The target is the DNA-binding protein YbaB from Actinopolymorpha.

Target sequence: MSTDEYEKLLKAASSQLEAVQAATAKLGSIEGAGETADGRVRVRVISGAVRALEIDPRAMRMASEDLAAAVLEAIQLATDDANRKMAEIFEMVAPGAGASITGLGDPTKASESPDSIQASIDGIIESLQRGFREGL

Starting binder sequence: NLYALLNFILKKQQKKNLRKIARKIERRLRELEDDDDDDDDDDDDDEEEKKKMIKTAKAALRFIKAQLDQID

Nothing here was measured: all structures and effects on binding are a model's predictions.

## Candidate 1

Q: How does the starting binder respond to L5D/A57L?

A: The modelled interface deteriorates sharply, and no reliable pose emerges. In the starting binder, Leu5 on the first helix grazes target Leu104 and Ile121, while Ala57 on the second rests against target Tyr6. Aspartate may suit greasy neighbors poorly, or leucine may crowd the tyrosine. The starting design remains the running best.

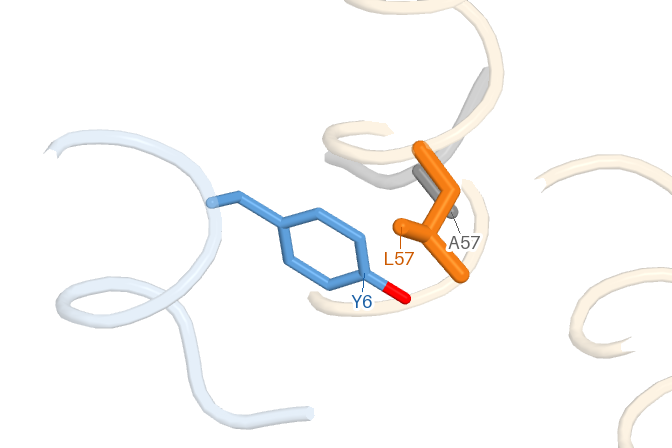
A57L laid onto the earlier pose near target Tyr6, with the old side chain gray, the new one orange and target residues blue. Throughout, dashed lines are the polar contacts of just the one model drawn; the text follows the consensus of the predictions, so the two can differ.

## Candidate 2

Q: What happens with Y3F/F63M, one mutation in each helix?

A: This candidate comes out behind in the prediction and is dropped. Binder Phe3 keeps tyrosine's contacts with target Leu27, Gly28 and Ser47, adding Met86. Binder Met63, however, loses phenylalanine's hold on target Leu10, as does neighboring Ile64 of the binder. Thinner packing there may explain the decline.

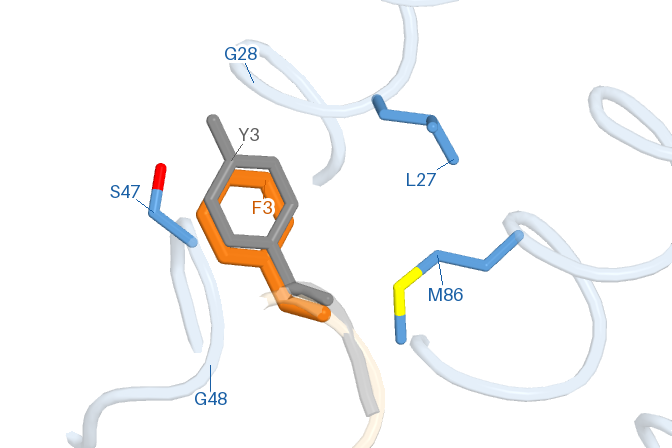
Y3F beside target Leu27, Gly28, Ser47 and Met86.

## Candidate 3

Q: What do Y3P/Q13A do in the first helix?

A: The modelled interface improves, giving a new running best. Binder Pro3 keeps target Ser47 and trades Leu27 and Gly28 for Met86, while binder Leu6 gains Leu27 and Met86. Proline is often tolerated at the start of a helix. Binder Ala13, like the glutamine it replaces, packs against target Ile125 and Leu128, and a hydrogen bond to Gln129 now comes from its backbone. Smaller side chains may let the helix settle better.

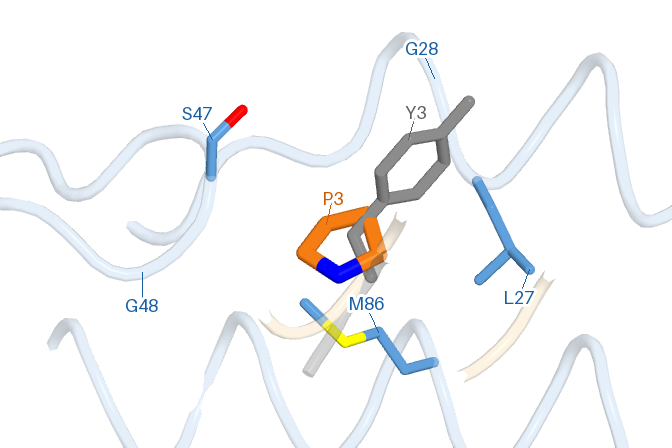
Y3P beside target Leu27, Gly28, Ser47 and Met86.

## Candidate 4

Q: How does N7S/I21Y/A57G compare with the running best?

A: It comes out ahead in the prediction, and all three mutations carry forward. Binder Ile21 lies against target Leu9; the larger Tyr21 also reaches Ala12, Ala13 and Leu136 and hydrogen-bonds to Gln16. Binder Ser7 and Gly57 only brush target Thr24 and Tyr6, respectively, where their predecessors pack. Tyrosine's reach is a plausible, though unisolated, source of the gain.

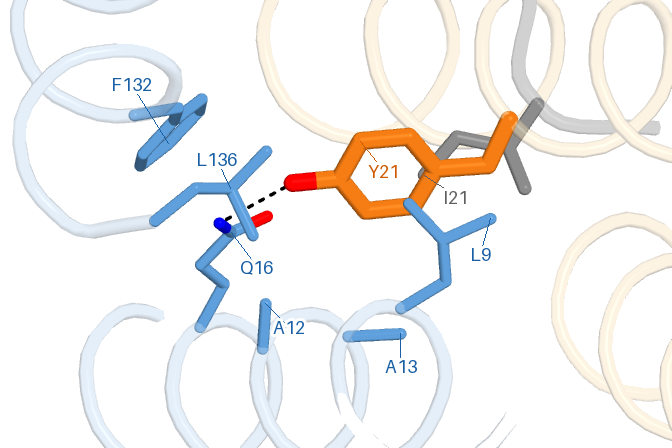
I21Y beside target Leu9, Ala12, Ala13, Gln16 and Leu136.

## Candidate 5

Q: What follows from introducing two acids, Y21D/M53E?

A: The pair is expected to help and joins the running best. Binder Asp21 gives up most of tyrosine's contacts but keeps target Leu9 and forms a salt bridge with Arg133. Binder Glu53 hydrogen-bonds to the backbone of target Met1 and packs against Tyr6, both of which methionine only skims. Binder Asn17 also gains hydrogen bonds to target Gln129. Well-placed polar partners apparently outweigh the lost packing.

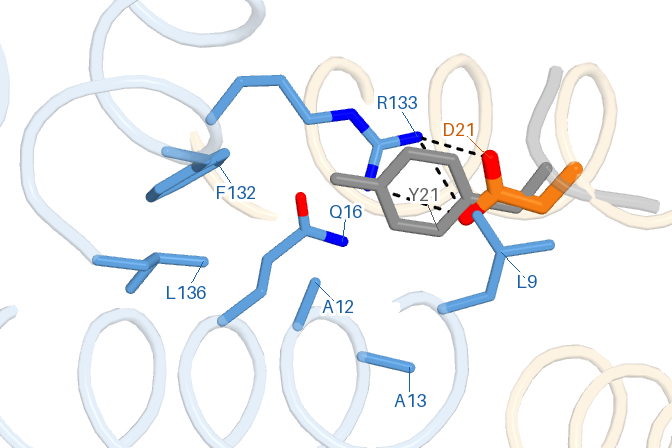
Y21D beside target Leu9, Gln16 and Arg133.

## Candidate 6

Q: How does the first helix take L5I/L18H/K24H?

A: The candidate is far less likely to bind, by the model, and is discarded without a dependable pose. In the running best, binder Leu5, Leu18 and Lys24 touch target Leu104, Ala13 and Met1, respectively. Branched isoleucine and histidine rings might fit these spots poorly, but the contacts cannot identify the cause.

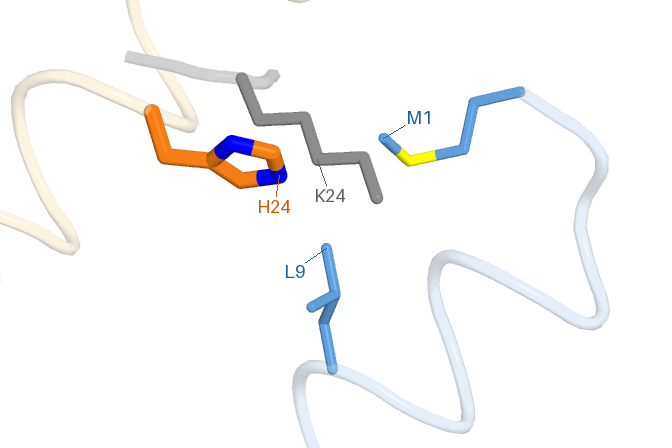
K24H laid onto the earlier pose near target Met1 and Leu9.

## Candidate 7

Q: What is the effect of L2Y/I9V?

A: The prediction is essentially unchanged, so the running best stands. Binder Tyr2 extends leucine's contact with target Met86 to Asn83, Leu104 and Gly105, and hydrogen-bonds to the backbone of Ile101. The shorter binder Val9 only grazes target Ile121 and Ile124, where isoleucine packs. A gain and a loss may cancel.

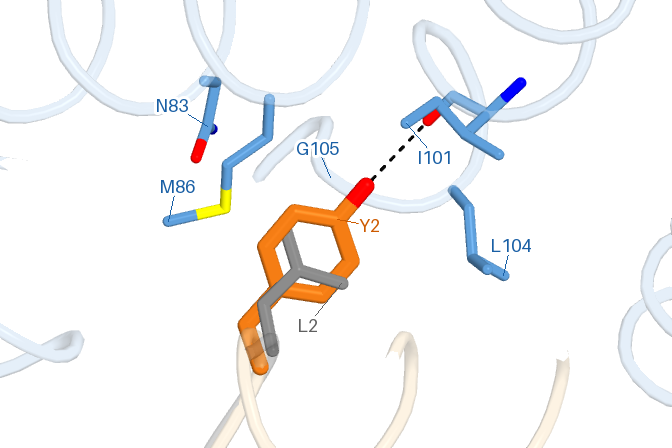
L2Y beside target Asn83, Met86, Ile101, Leu104 and Gly105.

## Candidate 8

Q: Where does L10M/D21Q leave the design?

A: It falls far behind in the prediction, and neither mutation stays. Binder Met10 retains leucine's contacts with target Ala23, Phe90 and Leu128 and adds Val20. Neutral Gln21 of the binder still touches target Leu9 but lacks the salt bridge to Arg133, and binder Asn17 loses its hydrogen bonds to target Gln129. These polar losses are the likelier explanation, though methionine's flexibility could contribute.

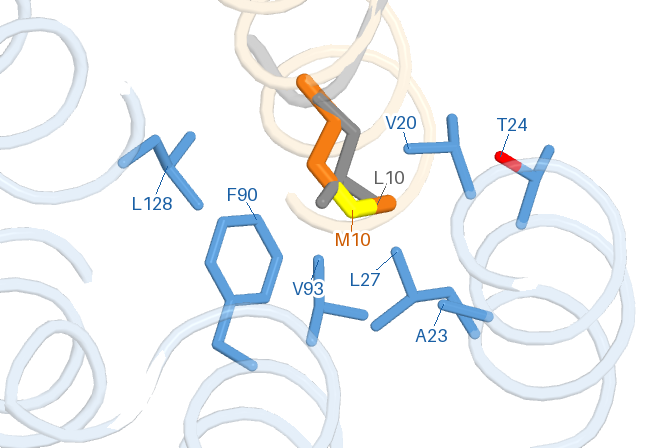
L10M among target Val20, Ala23, Phe90 and Leu128.

## Candidate 9

Q: What does the model make of L2N/N17T/K52R?

A: The modelled interface holds about level, and the running best is retained. Binder Asn2 loses leucine's contact with target Met86, which binder Asn1 picks up. Binder Thr17 exchanges asparagine's hydrogen bonds to target Gln16, Gln129 and Arg133 for packing against Phe132 and Arg133, suggesting those bonds are replaceable. Binder position 52 has no lasting target contact as lysine or arginine.

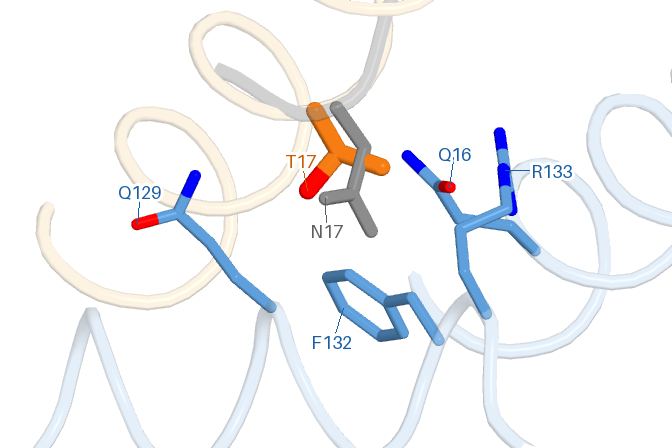
N17T beside target Gln16, Gln129, Phe132 and Arg133.

## Candidate 10

Q: How does the binder fare with L10R/I64L?

A: These mutations are expected to hurt badly and are rejected; the model cannot place the binder with confidence. In the running best, binder Leu10 sits among target Ala23, Phe90 and Leu128, while binder Ile64 only brushes target Leu10. Burying arginine's charge among nonpolar residues is probably the greater problem.

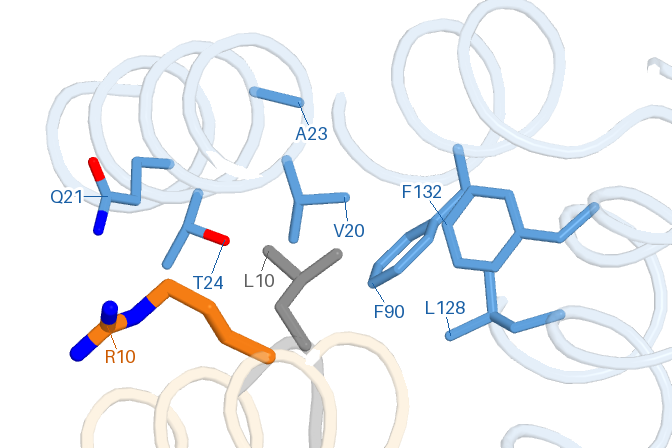
L10R near target Ala23, Phe90 and Leu128.

## Candidate 11

Q: What comes of L6V/D21Q/F63M?

A: The modelled interface deteriorates greatly, leaving the running best in place. Binder Val6 keeps leucine's partners, target Leu27, Met86, Phe90 and Ile101, though it may fill the space less well. Binder Met63 still touches target Leu10. Binder Gln21 again lacks the salt bridge, and binder Lys20 now lies near the like charge of target Arg133, which suggests the acid matters.

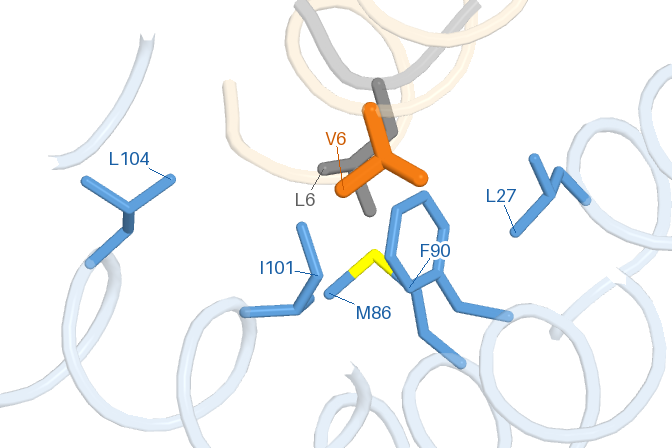
L6V among target Leu27, Met86, Phe90 and Ile101.

## Candidate 12

Q: What happens with two arginines, A13R/E53R?

A: By the model, the binder is much less likely to bind, so both are dropped. Binder Arg13 touches target Phe132 but abandons alanine's site against Ile125 and Leu128, probably being too long and charged for it. Binder Arg53 loses glutamate's hydrogen bond to the backbone of target Met1 and only skims Tyr6.

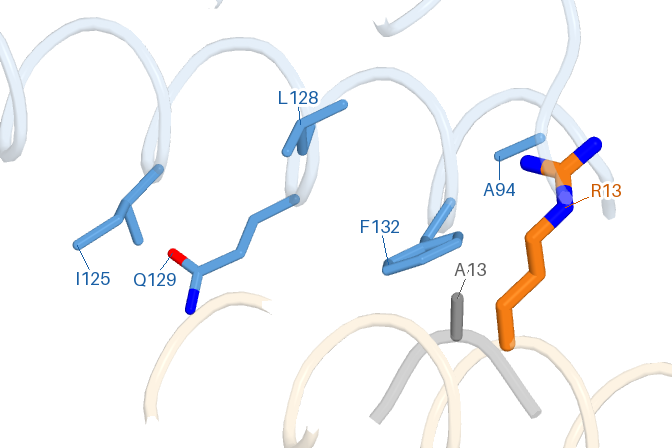
A13R near target Ile125, Leu128 and Phe132.

## Candidate 13

Q: What do the larger side chains of I9Y/Q14Y/A60M do?

A: They come out behind in the prediction and are not kept. Binder Tyr9 retains target Ile121 but loses Ile124. Binder Tyr14 extends glutamine's packing against target Gln16 and Val20 to Ala13, Leu17 and Phe132, and hydrogen-bonds to the Ala13 backbone. Binder Met60 keeps target Leu10 and swaps Tyr6 for Leu9. Binder Leu5, Leu18 and Asp21 lose packing, so the bulk may displace its neighbors.

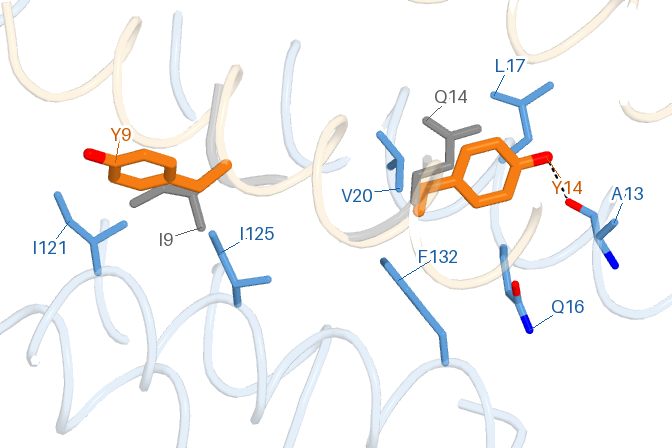
Q14Y and I9Y near target Ala13, Gln16, Leu17, Val20, Ile121 and Phe132.

## Candidate 14

Q: What is the outcome of K16L/N17T/F63W?

A: The modelled interface improves, and this becomes the running best. Binder Trp63 extends phenylalanine's contact with target Leu10 along the same helix to Ala13, Ser14 and Leu17. Binder Thr17 again trades hydrogen bonds for packing against target Phe132 and Arg133. Binder Leu16 only grazes target Gln129, where lysine packs. Since N17T also appears in a level candidate, tryptophan's broad ring seems the likeliest contributor.

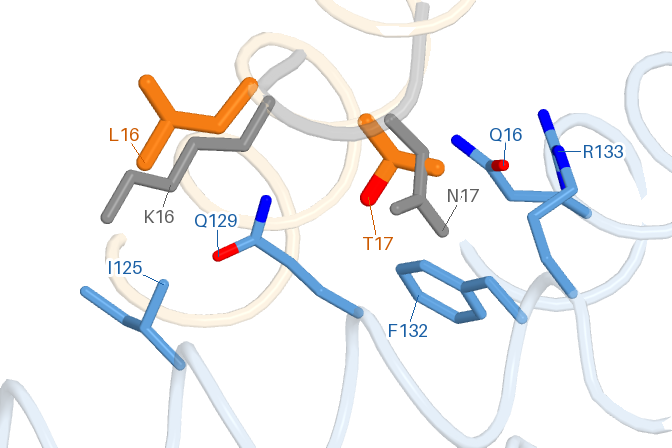
N17T and K16L near target Ile125, Gln129, Phe132 and Arg133.

## Candidate 15

Q: How does L10Y/A13I/L18Y compare?

A: It lands far behind in the prediction, without a trustworthy pose, and is set aside. In the running best, binder Leu10 packs against target Phe90, Val93 and Leu128, and binder Ala13 against target Ile125 and Leu128. Binder Leu18 makes only glancing contact. Enlarging two residues that both face target Leu128 may overcrowd the site.

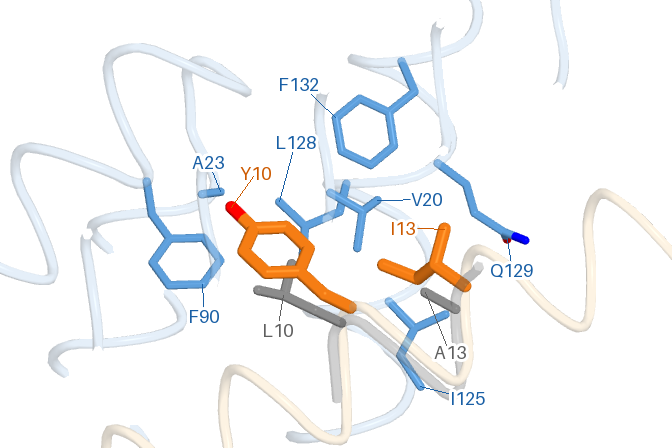
L10Y and A13I near target Phe90, Ile125 and Leu128.

## Candidate 16

Q: What results from L6I/L10Q/D21Q?

A: The combination is expected to hurt severely and yields no reliable pose, so the running best holds. Isoleucine reshapes binder position 6, which faces target Leu27, Met86, Phe90 and Ile101. Glutamine brings a polar amide to the greasy site of binder Leu10 and removes the charge that pairs binder Asp21 with target Arg133. Any of these could contribute.

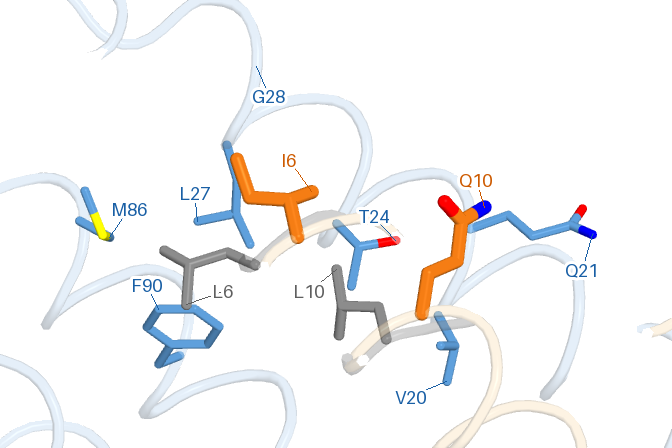
L10Q and L6I near target Val20, Leu27, Met86 and Phe90.

## What the target wants

The overall best is candidate 14, carrying Y3P/N7S/Q13A/K16L/N17T/I21D/M53E/A57G/F63W. It comes out far ahead of the start in the prediction, with a confidently modelled interface.

Final binder sequence: NLPALLSFILKKAQKLTLRKDARKIERRLRELEDDDDDDDDDDDDDEEEKKKEIKTGKAALRWIKAQLDQID

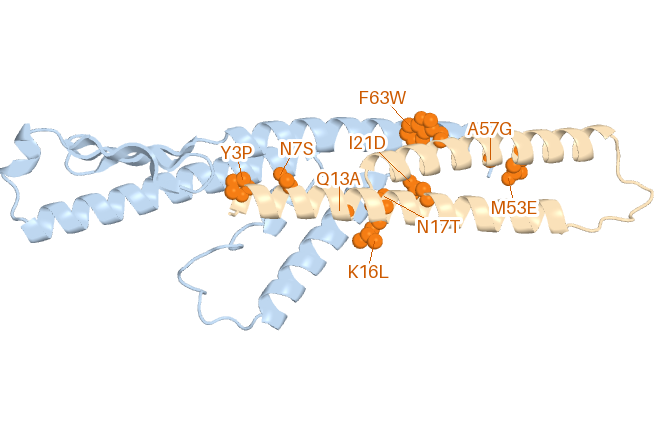
The final complex, with the target pale blue, the binder pale orange and side chains that differ from the start as orange spheres.

Because the mutations come in groups, individual roles are inferred. The predictions favor a nonpolar face on the binder's first helix: Leu6 and Leu10 around target Phe90, Leu5 and Ile9 against target Ile121, and a small Ala13 against target Ile125 and Leu128. Proline suits binder position 3, while positions 2 and 17 appear more permissive.

Further along, the predictions favor acids at binder position 21, facing target Arg133, and position 53, beside the backbone of target Met1. On the second helix, they favor a small residue at 57 near target Tyr6 and a broad aromatic at 63 along target Leu10 to Leu17.

Changes to avoid, judging by the candidates that fall behind in the prediction, are replacing binder Leu6 or Leu10, putting charge at position 5, adding bulk at 13, neutralizing Asp21, reversing the charge at 53 and substituting methionine at 63.